Student: The target is a helix-turn-helix DNA-binding protein from Corynebacterium: MSTEDKRRSPEPAWLLNITTDSRHAIAQRLGISHTKLNRQINGTTPLTADLVLNIAHAYKADPIRALLQAGKLTPSDMRPYSAANNALAALTNKTLLQELLRREPVEGD

The starting nanobody is: EVQLVESGGGLVQTGDSLRLSCAASGSISGIYWSAWFRQAPGKQRELVARVFSSGTIEYADFAKVRFTISRDTAKQTVYLQMSSLRPEDTAVYYCAVVTFVNAYWGQGTQVTVSS

The predicted pose of the binder on its target:
Amino acid sequence: MSTEDKRRSPEPAWLLNITTDSRHAIAQRLGISHTKLNRQINGTTPLTADLVLNIAHAYKADPIRALLQAGKLTPSDMRPYSAANNALAALTNKTLLQELLRREPVEGD
Amino acid sequence: EVQLVESGGGLVQTGDSLRLSCAASGSISGIYWSAWFRQAPGKQRELVARVFSSGTIEYADFAKVRFTISRDTAKQTVYLQMSSLRPEDTAVYYCAVVTFVNAYWGQGTQVTVSS
Repeated sequence: MSTEDKRRSPEPAWLLNITTDSRHAIAQRLGISHTKLNRQINGTTPLTADLVLNIAHAYKADPIRALLQAGKLTPSDMRPYSAANNALAALTNKTLLQELLRREPVEGD
Repeated sequence: EVQLVESGGGLVQTGDSLRLSCAASGSISGIYWSAWFRQAPGKQRELVARVFSSGTIEYADFAKVRFTISRDTAKQTVYLQMSSLRPEDTAVYYCAVVTFVNAYWGQGTQVTVSS
């Protein structure tokens, strides 16, 4: 039991950007094993995308941002959504609906 | 890589003030927030105070009145001014700087408050 063991278990960015609650509080909130949570965060067992998503959902955080921050999605995975999809993302909320409802007259000019 | 270095810890008496500093050894891009955490013996690490890049500040309940977090963004330095220190504040204090994908942690600085 060295002080290095304590330092090798700091919270990762993806988790800190969701919550600063203790791991005990996180496990309680999710209703999961404290031991399982610790092992995945410490890297003793592989971090799963399911855990990342469950934590993000429990704290109402952005699940896609969480997956990217946790390395479960890569910037390459997001390329189809990044450039052209900024406009599409703006449309898929209110704007896209308005555009579809306004189908005539749409011929520009 | 980039290291965070805390300083300013030490042994003080109940009622004293202490100022902690945390400086980065190099440039960190895209800082979202910086914070101080503490861990007392036998306890879980807990947030003391956090400052977001927006300037928004969050304090733990125990810190709201007695502690002030501040930053010098040009120097990538974060400070914790602690006043009216109590024996319960005895802990190792850790600095953290968090970006989108990276968390940088310092090694910690011991604060000991005697009766």

Tutor: All structures and changes in binding here are predictions, not measurements.

Student: Numbering each chain sequentially, the first trial swaps the binder's V to I at position 98, F to D at 100 and N to E at 102, all in CDR3. Is the target predicted to be bound less tightly?

Tutor: No, about equally, so the start remains our reference. I98 packs against target A13 and L16 as valine does, and position 102 still only grazes A13. D100 gives up phenylalanine's packing on target R65, L68 and Q69 and its backbone hydrogen bond to Q69, but a salt bridge to R65 may compensate.

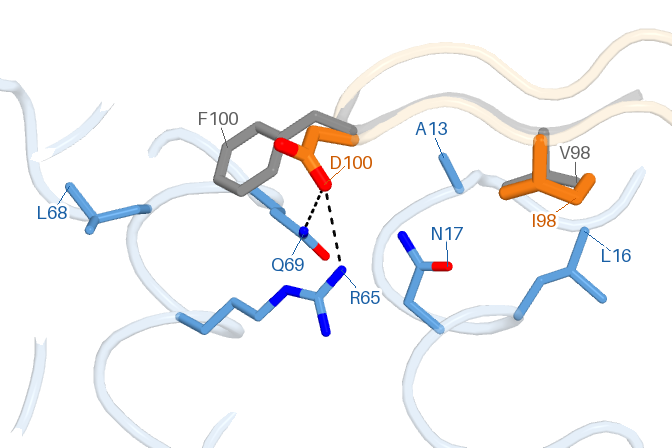
F to D at 100 and V to I at 98 near target A13, L16, R65 and Q69, with old side chains gray, new ones orange and target residues blue. In every panel, a dashed line is a polar contact in that particular model; only those that persist from model to model count as bonds in the text.

Student: How should W to V at position 33, with F to G at 100, rank?

Tutor: Far below the reference, with no reliable pose predicted. In the reference, CDR1's W33 packs on target L16 and hydrogen-bonds to N17. Removing both aromatic rings probably costs two anchors.

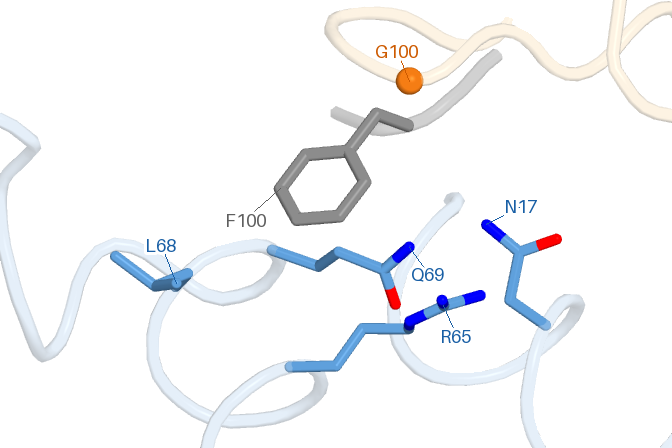
F to G at 100, overlaid on the reference pose near target R65, L68 and Q69.

Student: S to D at position 29, G to S at 30 and N to T at 102: keep or toss?

Tutor: Keep; predicted binding improves, making this the reference. The contacts don't explain it: neither CDR1 position touches the target steadily, and T102 only brushes target A13, as asparagine does.

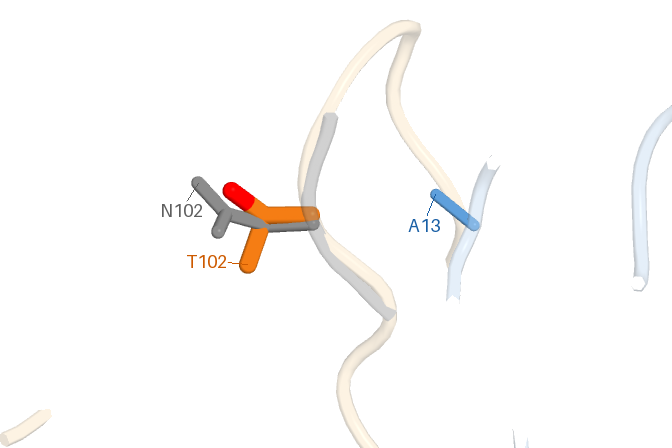
N to T at 102 near target A13, with the old binder overlaid on the new pose.

Student: Is binding preserved, improved or reduced after R to G at position 50, T to I at 99 and F to W at 100?

Tutor: Sharply reduced in the prediction, and the pose is uncertain. In the reference, CDR2's R50 skims target L16 and T20, and T99's backbone hydrogen-bonds to N17. Tryptophan might crowd F100's site, but no swap can be singled out.

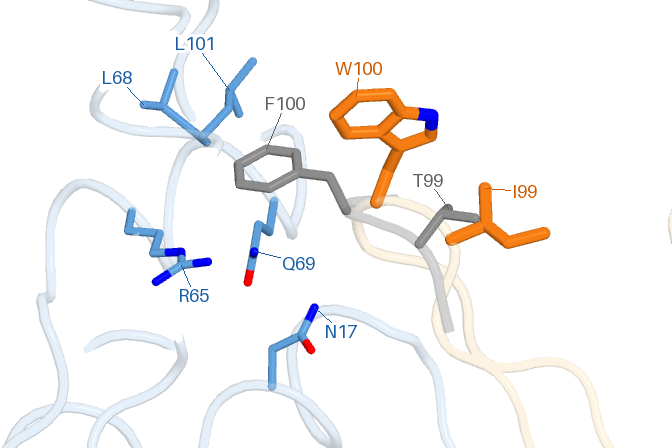
F to W at 100 and T to I at 99, overlaid on the reference pose near target N17, R65 and Q69.

Student: Is V to Y at position 101 a gain-of-affinity swap?

Tutor: Yes, predicted affinity improves, and this becomes the reference. Valine hardly reaches target A13 and Q69, whereas tyrosine packs on Q69, plausibly because its broad ring covers more of that side chain. Binder A103 also gains packing on target P12.

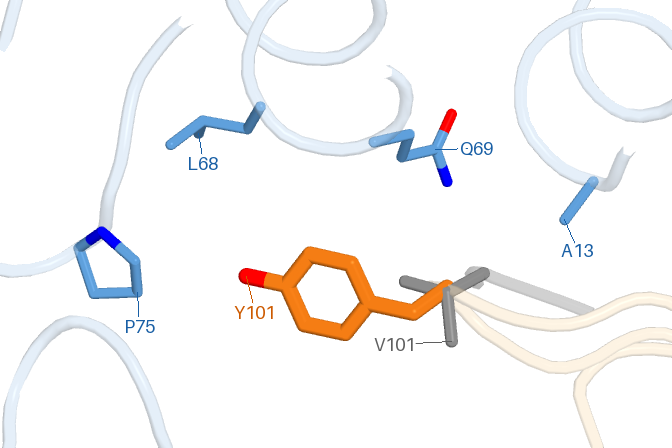
V to Y at 101 near target A13, L68, Q69 and P75.

Student: Will the target be bound less tightly after I to S at position 31 and S to P at 53?

Tutor: No, more tightly in the model, so both carry forward. Neither position holds a steady target contact, though binder V98 picks up packing on target L16. Proline might stiffen CDR2, but the two swaps' effects can't be separated.

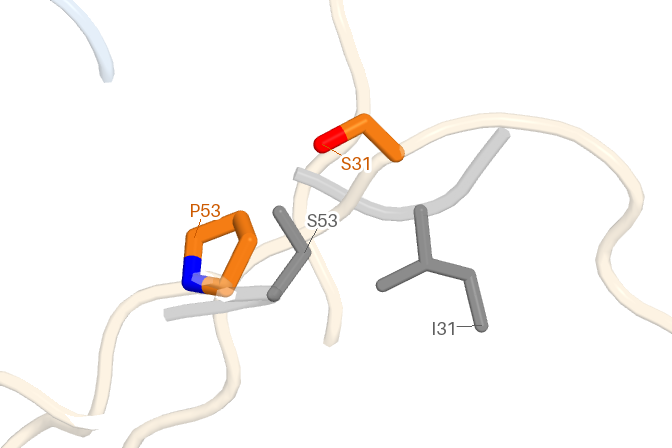
I to S at 31 and S to P at 53, with no target residue close enough to draw.

Student: Where should F to H at position 100 rank?

Tutor: Below the reference in predicted binding. Histidine keeps the backbone hydrogen bond to target Q69 and adds another, but loses the packing on R65, L68 and Q69. The extra bond apparently doesn't repay that loss.

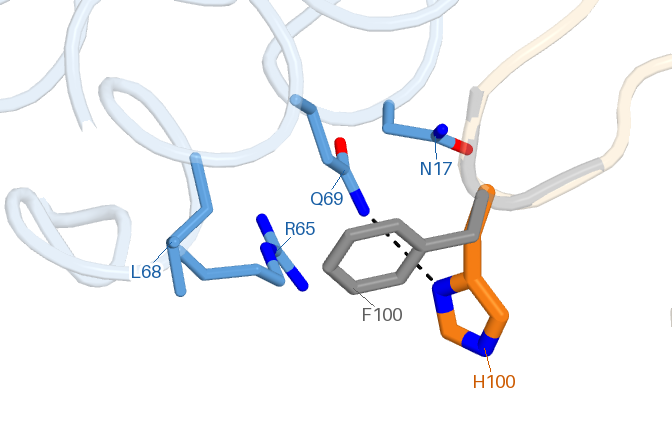
F to H at 100 near target R65, L68 and Q69.

Student: W to T at position 33 and F to L at 100: keep or toss?

Tutor: Toss; computed binding is far worse, with no dependable pose. Threonine is probably too short to span target L16 and N17, and leucine, though hydrophobic, lacks F100's flat face.

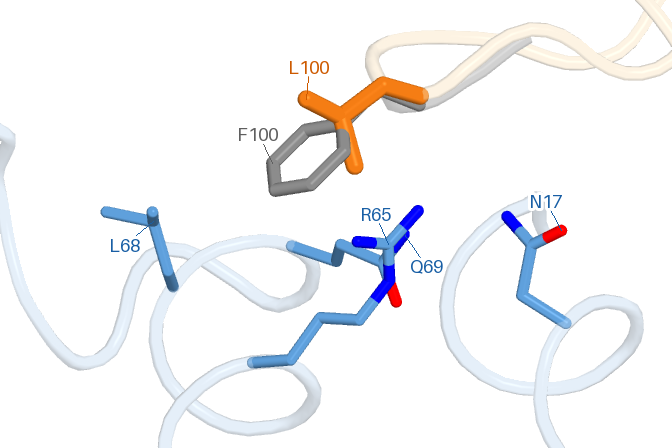
F to L at 100, overlaid on the reference pose near target R65, L68 and Q69.

Student: Is binding preserved after W to Q at position 33 and F to V at 100?

Tutor: No, it is predicted to fall steeply, and the pose moves. Q33 still hydrogen-bonds to target N17 but doesn't pack on L16, which binder F37 and R50 now contact. V100 leaves its old partners for target L97 and L101. Keeping the N17 bond seems insufficient.

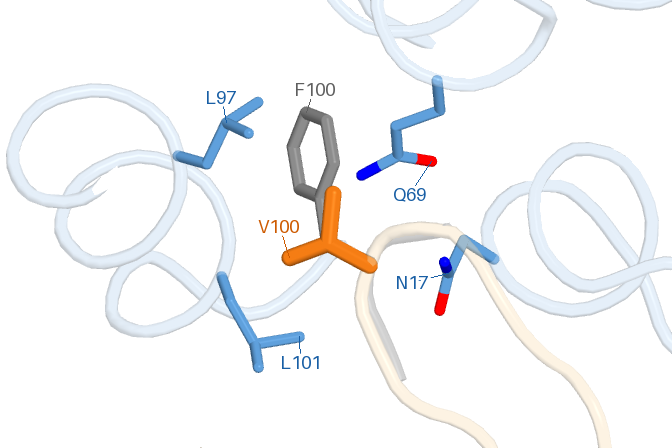
F to V at 100 near target L97 and L101, with the old binder overlaid on the new pose.

Student: Do W to F at position 33, Y to P at 101 and A to V at 103 gain affinity?

Tutor: No, predicted affinity drops greatly, and no convincing pose emerges. Phenylalanine lacks tryptophan's hydrogen-bond donor, proline removes the ring against target Q69, and valine may crowd target P12 and A13. Any could contribute.

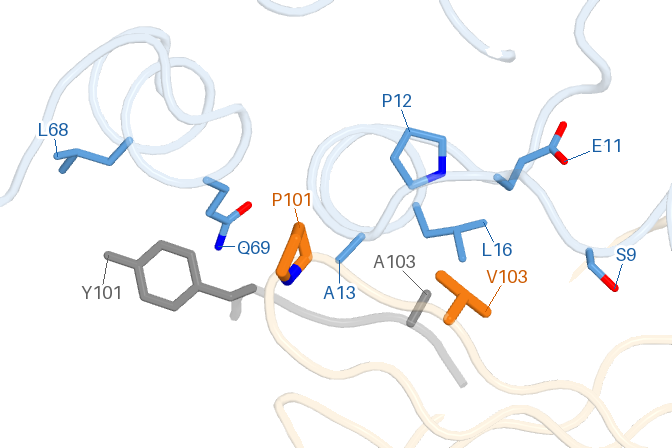
A to V at 103 and Y to P at 101 near target P12, A13 and Q69.

Student: Will binding be less tight after F to G at position 100 and Y to T at 101?

Tutor: Yes, it is modelled as weaker, in a shifted pose. Glycine keeps the backbone hydrogen bond to target Q69, but both rings' packing disappears, and T101 only grazes target A13.

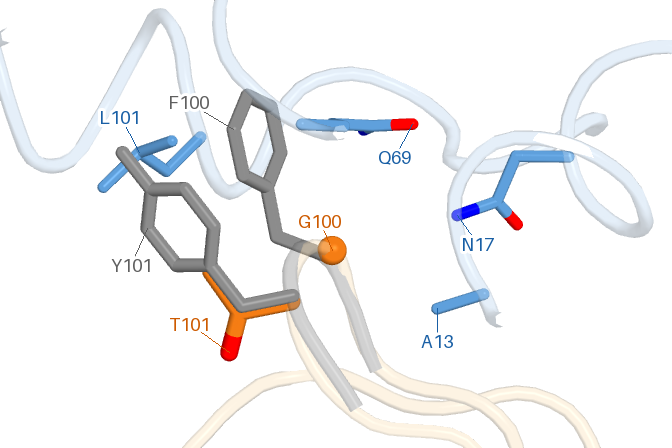
F to G at 100 and Y to T at 101 near target A13 and Q69, with the old binder overlaid on the new pose.

Student: How should Y to T at position 101 rank alone?

Tutor: Below the reference, the prediction says. Like the original valine, threonine makes only glancing contact with target A13 and Q69, which suggests tyrosine's reach matters.

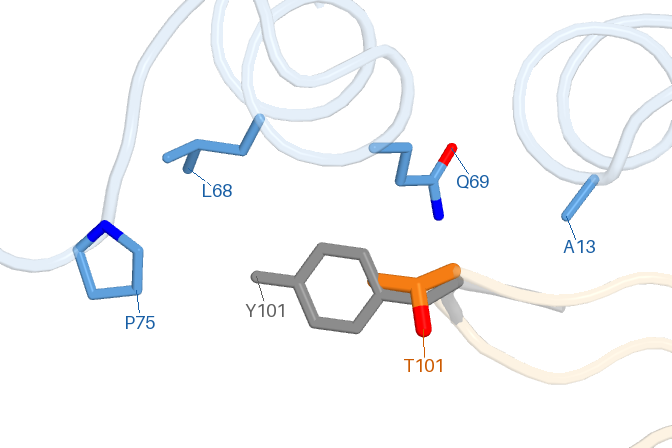
Y to T at 101 near target A13 and Q69.

Student: R to Q at position 50, F to T at 100 and T to L at 102: keep or toss?

Tutor: Toss; expected binding worsens greatly, and the pose is unresolved. R50 and T102 touch the target only lightly in the reference, so losing F100's packing is a plausible cause, though it isn't isolated.

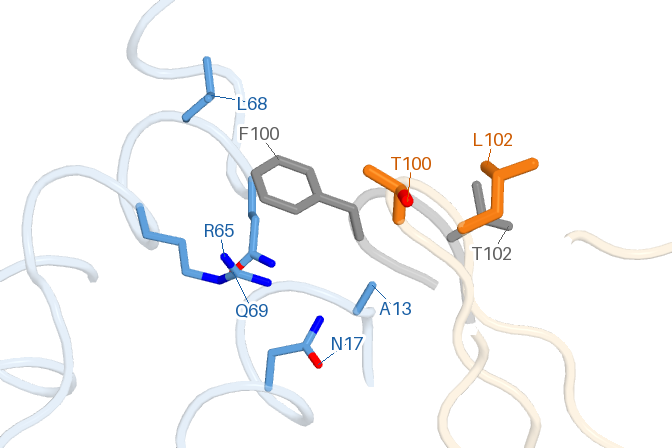
F to T at 100 and T to L at 102, overlaid on the reference pose near target A13, R65 and Q69.

Student: Is binding preserved, improved or reduced by A to S at position 103?

Tutor: Predicted binding is about preserved, and the reference stands. Serine keeps the packing on target A13 and trades that on P12 for a hydrogen bond to E11's backbone, apparently an even exchange.

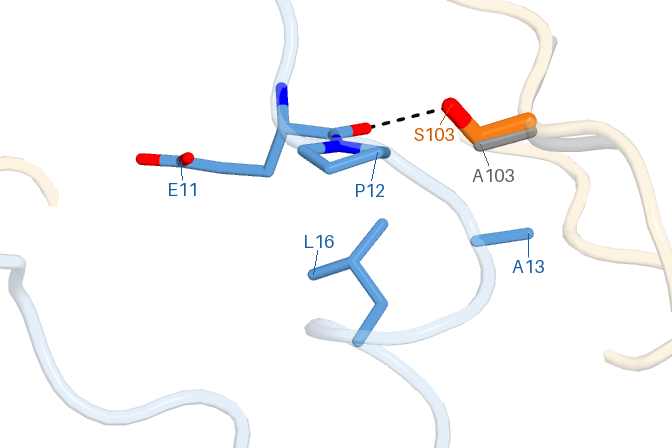
A to S at 103 near target E11, P12 and A13.

Student: Do F to Y at position 100 and Y to R at 101 raise affinity?

Tutor: No, they lower computed affinity. Y100 packs on target R65 and Q69 but loses L68 and the backbone hydrogen bond. R101 merely skims target A13 and L68, giving up the packing on Q69.

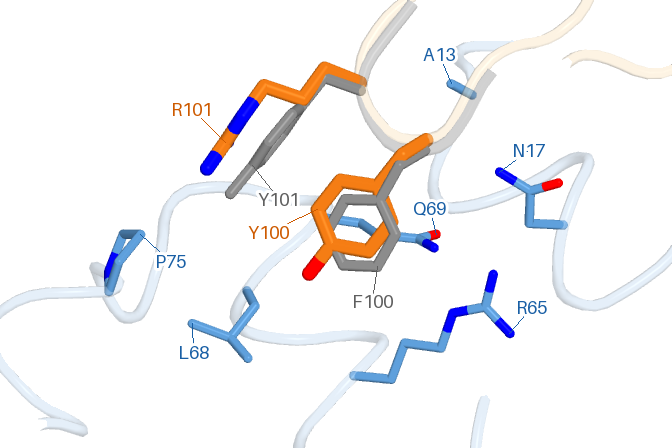
F to Y at 100 and Y to R at 101 near target R65, L68 and Q69.

Student: Will the target be held less tightly after V to I at position 98 and Y to T at 101?

Tutor: Yes, far less tightly in the model. T101 again loses the packing on target Q69, while I98 keeps valine's partners, A13 and L16. The drop exceeds threonine's alone, so isoleucine seems costly here, though the contacts don't show why.

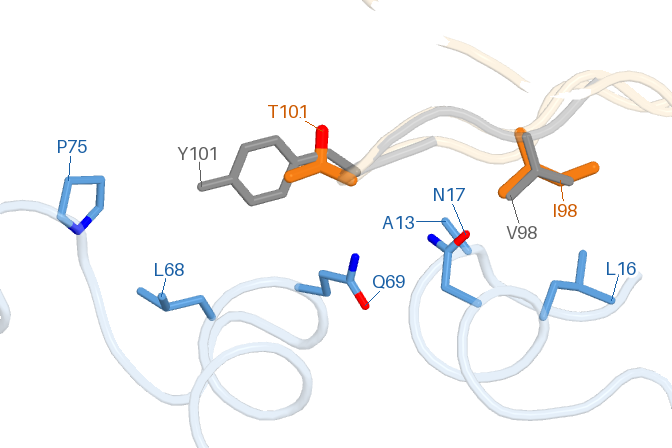
V to I at 98 and Y to T at 101 near target A13, L16 and Q69.

Student: How should F to Y at position 100 rank by itself?

Tutor: About level in predicted binding, so phenylalanine stays. Tyrosine loses target L68 but retains the packing on R65 and Q69 and the backbone hydrogen bond. That points to R101 as the problem in the earlier pair.

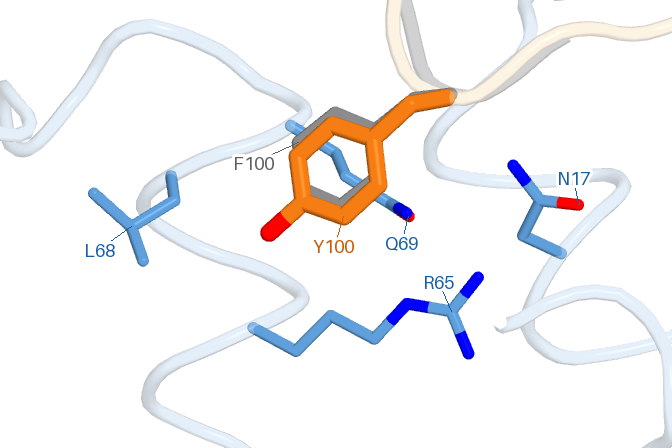
F to Y at 100 near target R65, L68 and Q69.

Student: Y to K at position 101: keep or toss?

Tutor: Toss; predicted binding worsens. Lysine only brushes target A13, and binder W105 loses its packing on target E11. As with arginine, a long, flexible chain seems a poor replacement for a ring against Q69.

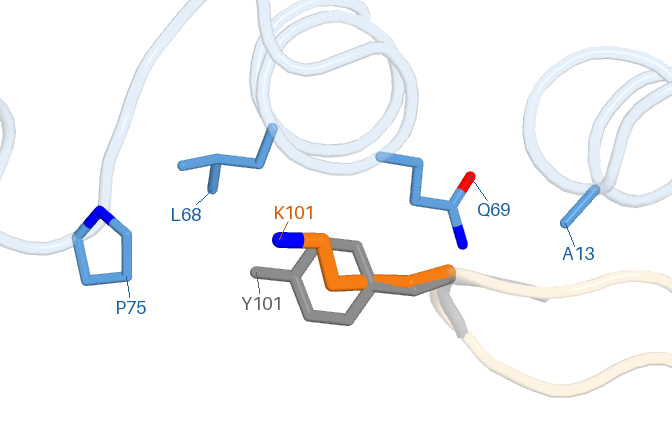
Y to K at 101 near target A13, L68 and Q69.

Student: Which design is best overall?

Tutor: The sixth trial's, with D29, S30, S31, P53, Y101 and T102. It has a confidently modelled interface and predicted binding far better than the start's: EVQLVESGGGLVQTGDSLRLSCAASGSIDSSYWSAWFRQAPGKQRELVARVFPSGTIEYADFAKVRFTISRDTAKQTVYLQMSSLRPEDTAVYYCAVVTFYTAYWGQGTQVTVSS

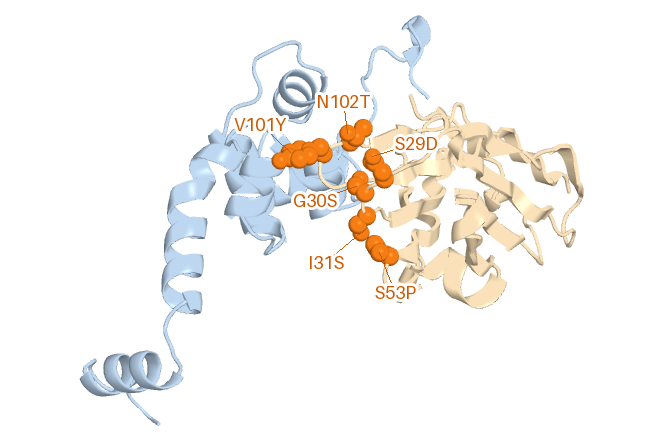
The final complex, with the target pale blue, the binder pale orange and side chains that differ from the start as orange spheres.

Student: What does this target want from a binder?

Tutor: The predictions favor aromatic rings in CDR3: phenylalanine or tyrosine at 100 against target R65 and Q69, and tyrosine at 101 against Q69. Aspartate at 100, pairing with R65, holds level only in a combined trial. They also favor keeping W33 against target L16 and N17, although its replacements always come with other swaps.

Around target A13, valine suits binder position 98, and small alanine or serine suits 103, while T99's backbone bonds to target N17. The framework contributes too, though it goes unvaried: F37 and L47 pack on target T20, Q44 on S22 and H24, and W105 on P10, E11 and L16, while R45 forms a salt bridge with E11.

The predictions disfavor histidine at 100, threonine or positively charged residues at 101, and replacing W33 and F100 together.